# Fitting a minibinder to a halobacterial nucleotidyl transferase domain

A proline sits in one of the helices that form this site, offering a small nonpolar ring and a backbone carbonyl that can accept a hydrogen bond. It belongs to the target, a polymerase nucleotidyl transferase domain-containing protein from Halobacteria. The binder is an 89-residue miniprotein.

Target sequence: MNVLGSNGLVVESLESNQRLVQINRDRLCVPDDPILRIPQPEYHRPVKAAVEELREKISDVVGVILYGSVARGEADRRSDIDLWVLTRSGRAEGQREANAVARDLEEVSFDGDRYAYDIDVEAVQAIPTYTEDIREIVVSGIPIYKTSDFETVENLLLEEGGNDE

Starting binder: HRRRRTRRLTARLGGKRYRIRLTQDGDRIIADVTVTDADGVERDYTFEYDRATMPGLFGADPADAVRRAALTAAVQEIFPDVDFRVVVR

Here is the predicted structure of the unmutated complex.
């Protein structure tokens, strides 16, 4: 039965998300897509698909940041797509869902290529504990999805980091 | 009195002022934080930390404890329904 191994059908539906945008989206709002900030265009579709699945499967997502070599435009075929997910709660369940998203998407081809994902989920309670690591992700990454609360977190971390050496 | 230490410090973060009283007794750290916003409205928080179970929260530098307490209160201000609080009183 191809259904278990046909995560491509689900991701093909996610890949056709662009067709929906072309047909029905308010074209006045299209230019601000954060996916377009990713320097290497081959990562646009696999990153978009991952973030859409993460937002669907994980409850209470505050924000999603792409970081690492893909965000810097330095990725090669050995590179993982590094994603960081901030949630209000449910870190362990969120991480389990993120791992499932990664496994499913690693079976999907985008324009003939497969991609590896490394997705970390953190709850907002982790911010005071891992401040420096989180600030590094915020400074160097691309926020693919963010809420207004995430924007406040970003500002907090950047202001606090201005006093760190 | 014996190994118990209390420090009082202030910090500014995100346009708010944090007045912090840290009481440390071994690995137990209690932070009483008063947050004052731009309108002068004050909110009080009490956080308890255990260095034995949270080794990354406070480094060897006492200034880290103050910074972490201010950050905890700042995050609580953004997410008021999230459970940071450990009621000690």
């Amino acid at each position: 039965m191809n259904v278990l191994g046909s995560n491509g059908l689900v991701v093909e539906s996610l890949e056709s998300n662009q067709r929906l945008v072309q047909i029905n989206r308010d074209r006045l709002c299209v230019p601000d897509d954060p996916i377009l900030r990713i320097p290497q265009p081959e990562y646009h579709r696999p990153v978009k698909a991952a973030v859409e699945e993460l937002r669907e499967k994980i409850s209470d997502v505050v924000g999603v940041i792409l970081y690492g070599s893909v965000a810097r435009g330095e990725a090669d075929r050995r590179s993982d797509i590094d994603l960081w997910v901030l949630t209000r709660s449910g870190r362990a369940e969120g991480q389990r869902e993120a791992n499932a998203v990664a496994r499913d998407l690693e079976e999907v081809s985008f324009d003939g290529d497969r991609y590896a994902y490394d997705i970390d989920v953190e709850a907002v309670q982790a911010i005071p504990t891992y401040t420096e690591d989180i600030r590094e992700i915020v400074v160097s990454g691309i926020p693919i999805y963010k809420t207004s609360d995430f924007e406040t977190v970003e500002n907090l971390l950047l202001e606090e980091g201005g006093n760190d050496e | 009195h014996r190994r118990r230490r209390t420090r009082r410090l202030t910090a500014r973060l995100g346009g708010k002022r944090y007045r912090i009283r840290l009481t440390q007794d071994g690995d137990r750290i209690i932070a009483d934080v008063t947050v004052t916003d731009a309108d002068g409205v004050e909110r009080d928080y009490t956080f308890e930390y255990d260095r034995a179970t949270m080794p990354g929260l406070f480094g060897a530098d006492p200034a880290d404890a103050v910074r972490r307490a201010a950050l905890t209160a700042a995050v609580q201000e953004i997410f008021p329904d999230v459970d940071f609080r450990v009621v000690v009183r």

Every structure and binding outcome here is computed, and none is measured.

The proline is the target's P128. The binder lays its first helix across it and reaches toward a second target helix, which carries D149, V153, L156 and E160. The loop after the binder's helix lies against the target's V124 and Q125. Changes are always in the binder, and residues numbered above 89 are always the target's. Each candidate is compared with the working design, the best so far.

## The helix and the loop that follows it

The first candidate is R68K/F79Y/D81Y/D83S. R68 hydrogen-bonds to the backbone of P128, while F79 nestles among the target's V62, R88, V124, D149 and V153. D81 has no lasting partner, and D83 grazes Q125. Carrying these changes, the binder is predicted to bind far worse. K68 loses the hydrogen bond and Y79 loses V153. Lysine's smaller charged tip and tyrosine's added hydroxyl are both plausible causes.

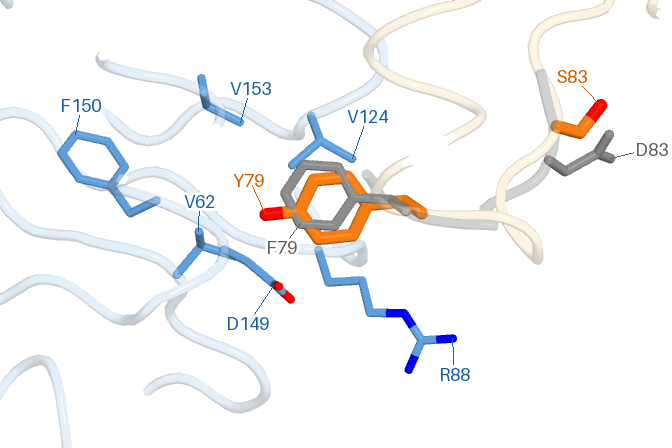
F79Y and D83S are shown with the target's V62, R88, V124, D149, F150 and V153, with old side chains gray, new ones orange and target residues blue. Here and below, any dashes link polar atoms that lie close in one sampled model; the text counts only contacts that most of the models share.

L57S/R68N/F79W/D83M alters the same P128 hydrogen bond, F79 pocket and light Q125 contact, along with L57, which lies off the interface. Should it be adopted, the target is expected to be held far more weakly. The binder cannot be placed reliably. Asparagine may be too short and tryptophan too bulky, but there are no contacts to confirm either.

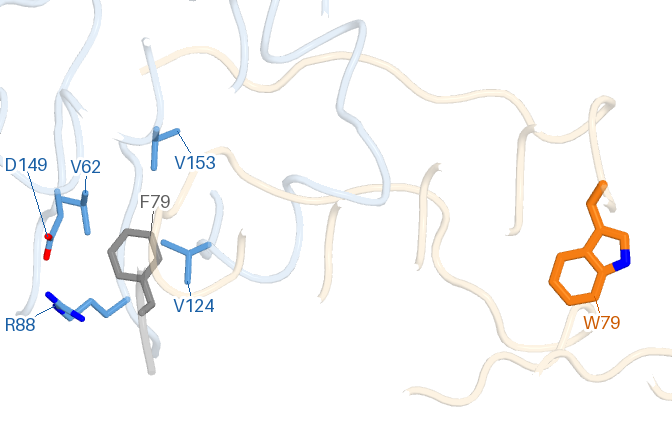
F79W, laid onto the earlier design's pose, is shown with the target's V62, R88, V124, D149 and V153.

V75L changes a helix residue that rests against V124 and I127. Were the binder to take it on, the predicted result would be an improvement in binding. L75 touches I127 and P128, while the binder's F84 moves from P128 to V124. The longer side chain probably fills this nonpolar patch better, and leucine also suits a helix better than valine does. This becomes the working design, in which R68 bonds to the backbone of T129.

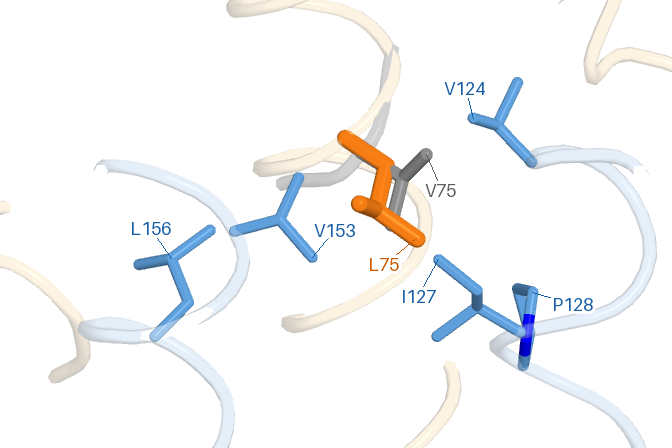
V75L is shown with the target's V124, I127, P128, V153 and L156.

In M54A/R68M/F79H/V82L, M54 has no regular partner, R68 holds the T129 backbone, F79 fills its pocket, and V82 touches V124 and Q125. In comparison to the working design, this candidate shows a large predicted loss of affinity. M68 meets P128 but cannot replace the hydrogen bond. H79 bonds to the target's R88 and keeps D149 but leaves the valines, and L82 turns toward R88 too. The new polar contact apparently cannot offset what is lost.

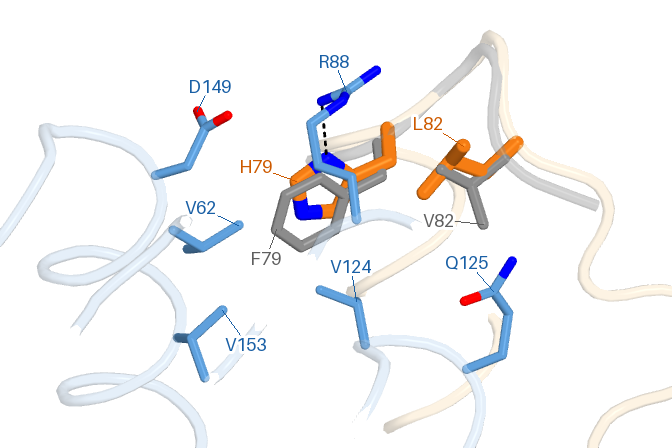
F79H and V82L are shown with the target's V62, R88, V124, Q125, D149 and V153.

R68A/L75M/F79H/V87A replaces the T129 bonding partner and the pocket phenylalanine, together with L75 on I127 and P128, and V87 on P128. In this binder, the set sharply reduces predicted binding. M75 reaches V124, I127 and V153, but H79 retains only V124 and D149, and both alanines merely brush the target. Thinner coverage of P128 and the pocket may be responsible.

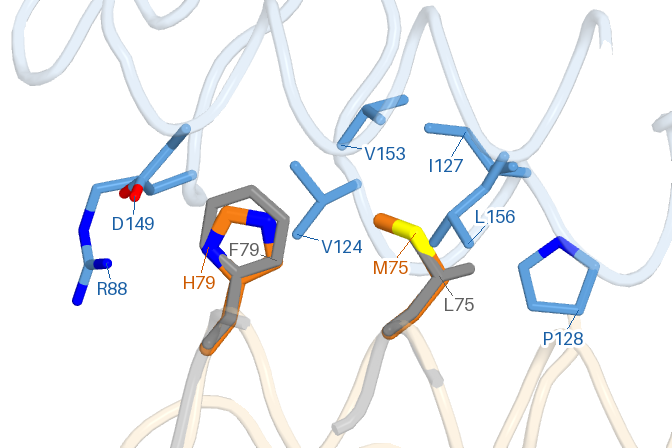
F79H and L75M are shown with the target's R88, V124, I127, P128, D149, V153 and L156.

Next comes R67D/R68P/F79Y/F84M. R67 forms salt bridges with E160 and D164, R68 bonds to T129, F79 occupies the pocket, and F84 covers V124 and Q125. Carrying these, the binder is modelled as binding far worse. No dependable arrangement of the complex emerges. Aspartate would face like charges and proline would disturb the binder's helix, so either could contribute.

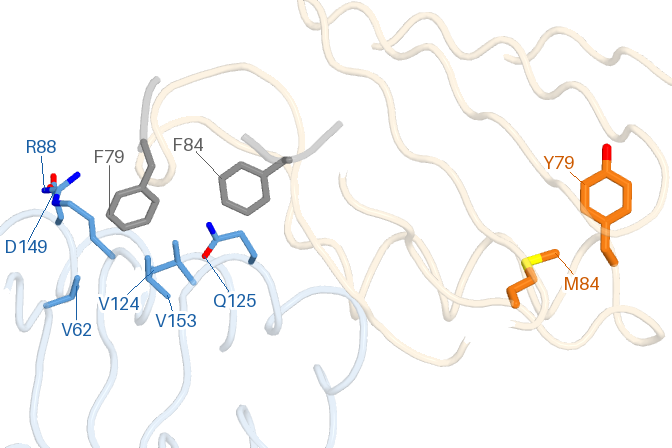
F79Y and F84M, laid onto the earlier design's pose, are shown with the target's V62, R88, V124, Q125, D149 and V153.

R68F/L75E/D83S/R89Q affects the T129 hydrogen bond, the leucine on I127 and P128, and faint contacts from D83 to Q125 and R89 to Y130. Should it be adopted, the predicted hold on the target will be far weaker. Again the binder's position is uncertain. Burying glutamate against nonpolar residues is generally costly, which makes L75E one suspect.

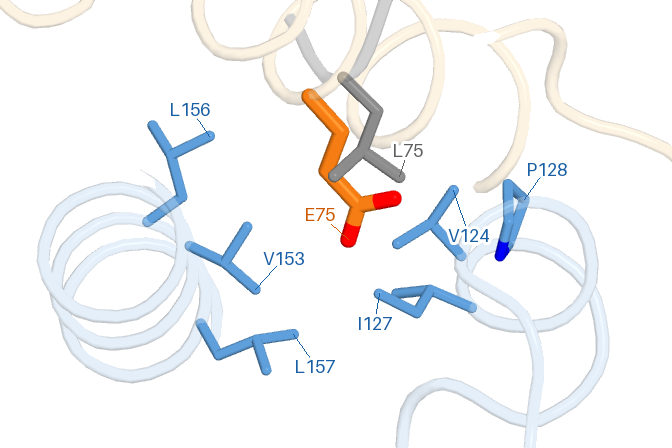
L75E, laid onto the earlier design's pose, is shown with the target's V124, I127, P128, V153, L156 and L157.

## Along the edges of the helix

V66A trims a helix residue that does not engage the target. Were the binder to take it on, predicted binding would be essentially unchanged, so the working design stays. A66 also makes no contact. The neighboring R67 loses its salt bridges to E160 and D164, which suggests that these pairs contribute little.

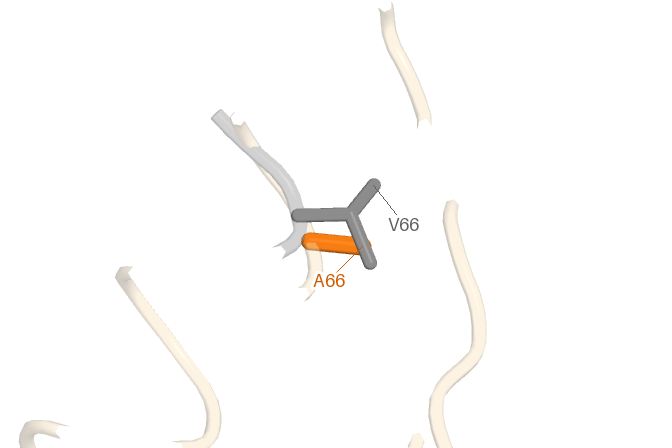
V66A is shown, with no target residue close enough to be drawn.

R67F/L71R/I78S/F79M runs along the binding face. R67 pairs with E160 and D164, L71 touches T131, I78 lies against D149, T152 and L156, and F79 sits in the pocket. Compared with the working design, the candidate shows a large loss of computed affinity. The binder shifts: F67 lies along E160 to G162, R71 bonds to the P128 backbone, S78 bonds to T152, and M79 keeps only V124 and D149. The new hydrogen bonds seem a poor trade for nonpolar bulk.

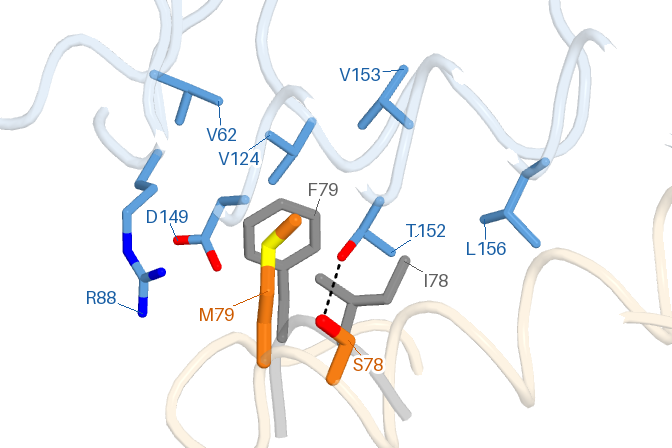
F79M and I78S are shown with the target's V62, R88, V124, D149, T152, V153 and L156.

G14W/R67Y/F79Q/V87I alters G14, whose backbone bonds to E159, as well as the R67 salt bridges, the F79 pocket and V87 on P128. In this binder, the changes are predicted to reduce binding greatly. W14 finds L156 and E159, and Y67 finds T131 and R135, but the binder moves and its L13 leaves L156, E159 and E160. Q79 and I87 hardly reach the target. An emptied pocket and a dislodged L13 could both contribute.

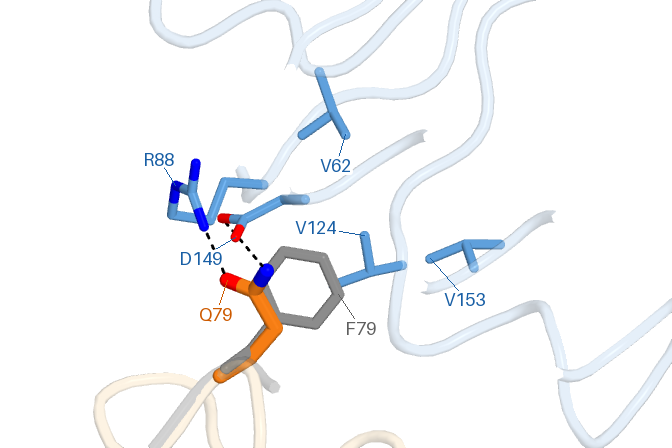
F79Q is shown with the target's V62, R88, V124, D149 and V153.

## The surface around V124 and P128

F84T replaces the loop ring that covers V124 and Q125. Carrying it, the binder is expected to bind far worse. T84 only skims Q125, and the binder's T72 loses P128. Because this change comes alone, the loss can be assigned to position 84, where threonine is probably too small and polar to cover the surface.

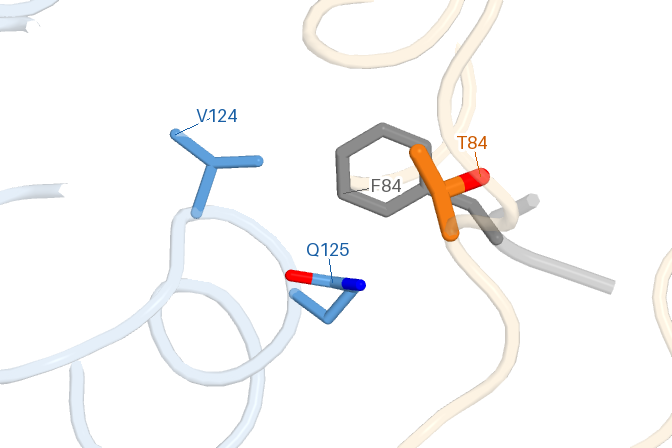
F84T is shown with the target's V124 and Q125.

I30V/Y49F/D61S/A65V changes two strand residues, a loop residue and a helix residue, none in steady touch with the target. Should it be adopted, the target is predicted to be held more tightly. The new residues also stay off the interface, but R68 exchanges its T129 bond for contact with P128 and a hydrogen bond to T131, while R67 loses its salt bridges. The effect is presumably indirect, and no single change can take the credit. All four enter the working design.

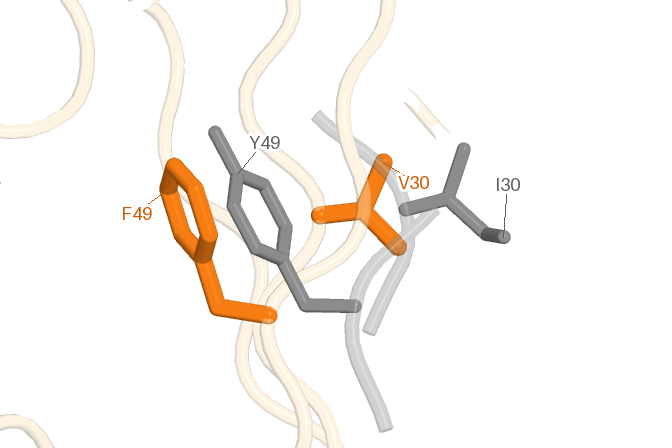
Y49F and I30V are shown, with no target residue close enough to be drawn.

R68M removes an arginine that now lies against P128 and T131, hydrogen-bonds to both, and forms a salt bridge with E132. Were the binder to take it on, the result would be a predicted loss of binding. M68 keeps only the nonpolar contact with P128. Methionine can mimic arginine's stem, so the charged, hydrogen-bonding tip is probably what it lacks.

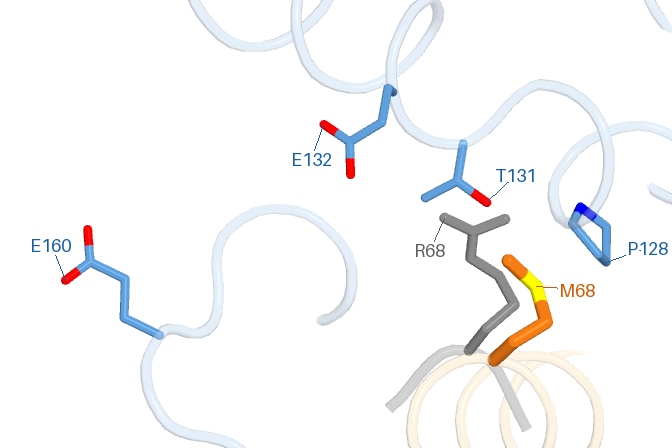
R68M is shown with the target's P128, T131, E132 and E160.

In R67Q/L75M/F79I/F84Y, R67 leans on E160, L75 on I127 and P128, F79 on its pocket, and F84 on V124, Q125 and P128. Relative to the working design, predicted affinity falls steeply. The binder settles differently, with Q67 leaving E160 and Y84 leaving P128. M75 adds V153, but I79 loses the target's V62 and V153. A nonpolar side chain may not be enough at 79 without the ring's shape, though the other changes cloud the comparison.

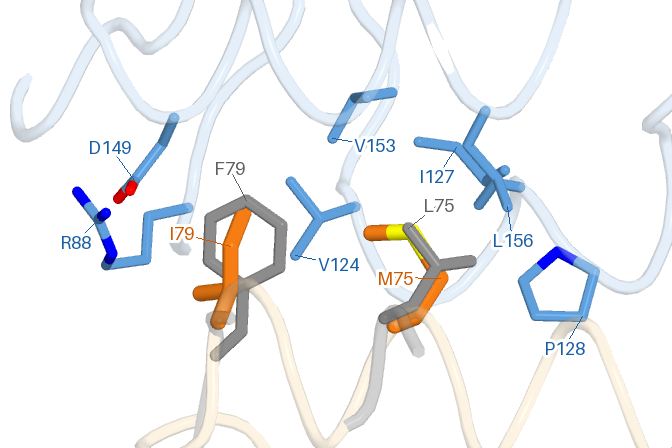
F79I and L75M are shown with the target's R88, V124, I127, P128, D149, V153 and L156.

R67K/L71I/T72V/F84Y involves R67 on E160, L71 on T131, L156 and E160, T72 on P128, and F84 on V124, Q125 and P128. In this binder, these conservative changes greatly reduce computed binding. V72 and Y84 keep their partners, and Y84 adds a hydrogen bond to the V124 backbone. However, K67 and I71 make only glancing contact, and R68 loses E132. Isoleucine, branched near the backbone, may fail to span the target's helices as leucine does.

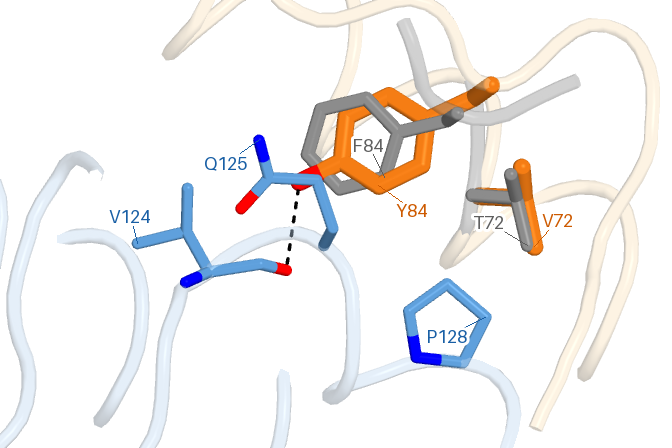
F84Y and T72V are shown with the target's V124, Q125 and P128.

## Either side of the phenylalanine pocket

A52R/F58K/V66A/I78M combines three positions off the interface with I78, which touches D149 and T152. Carrying the set, the binder is predicted to bind better. M78 keeps both partners and adds V153, although F79 loses the target's V62. Methionine's flexible reach is a plausible reason, but R52, K58 and A66 could act indirectly despite making no regular contact. All four changes are carried forward.

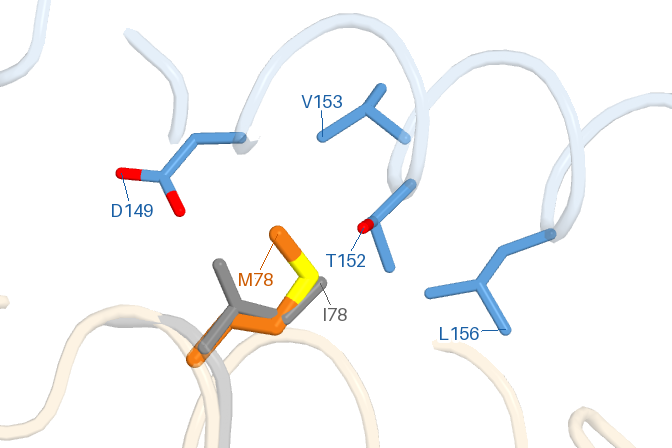
I78M is shown with the target's D149, T152, V153 and L156.

V82A shortens a loop residue resting on V124 and Q125. Should it be adopted, the target is expected to be held about equally tightly, and the working design is kept. A82 just grazes both partners, and the binder's D83 loses a backbone hydrogen bond to Q125. These contacts appear to be peripheral.

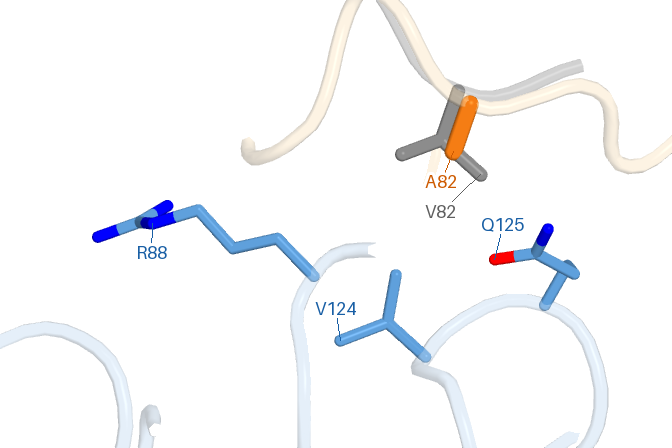
V82A is shown with the target's R88, V124 and Q125.

K58E/P62A/D64E/V82A trims the same valine on V124 and Q125. The binder's K58 and P62 have no consistent partners, and D64 brushes E160. Were the binder to take these on, there would be no appreciable change in predicted binding, so they are not retained. A82 touches Q125, the D83 bond again disappears, and the other three stay clear of the target. Even a charge reversal at 58 seems tolerated.

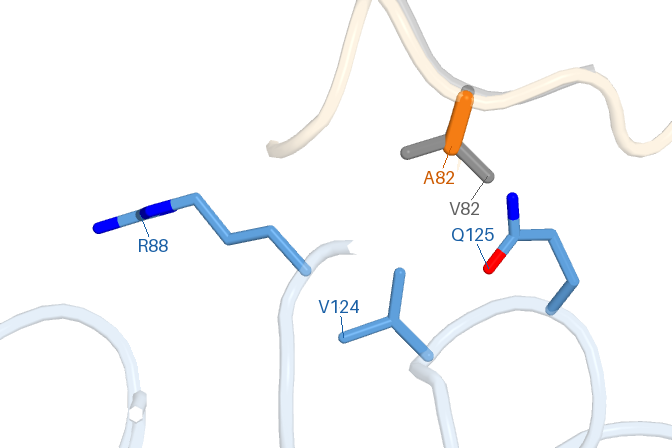
V82A is shown beside the target's R88, V124 and Q125.

## The whole interface

The best design carries I30V/Y49F/A52R/F58K/D61S/A65V/V66A/V75L/I78M. It is predicted to bind far better than the starting binder, and its interface is modelled with confidence.

Final binder: HRRRRTRRLTARLGGKRYRIRLTQDGDRIVADVTVTDADGVERDYTFEFDRRTMPGLKGASPADVARRAALTAALQEMFPDVDFRVVVR

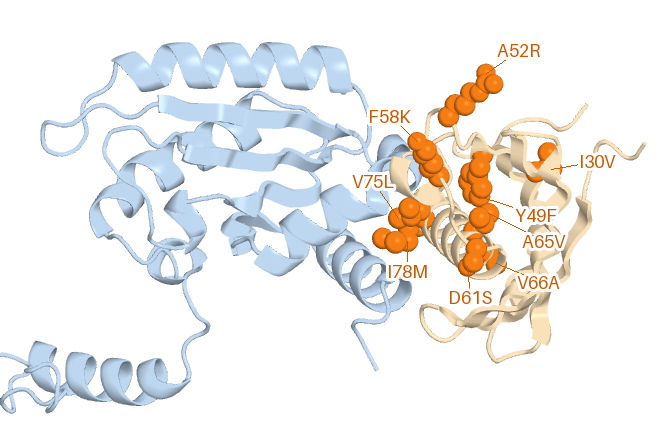
The whole final complex is shown with the target pale blue, the binder pale orange, and side chains that differ from the start as orange spheres.

The predictions favor a well-filled nonpolar core with an arginine beside it. Changes made alone give the clearest evidence: leucine at binder position 75 against I127 and P128, phenylalanine at 84 over V124, Q125 and P128, and arginine at 68 bonding to the P128 backbone, T131 and E132.

They also favor keeping F79 among the target's R88, V124, D149 and V153. Every candidate replacing it has far weaker predicted binding, though each carries other changes too. Evidence from grouped changes likewise supports leucine at 71 and methionine at 78, and the best design retains L13 and G14 against the target's L156 to E160 stretch. Position 82 tolerates alanine, and the salt bridges from 67 appear dispensable.

The predictions argue against small or polar side chains in the core, proline within the binding helix, and giving up nonpolar coverage merely to gain a hydrogen bond.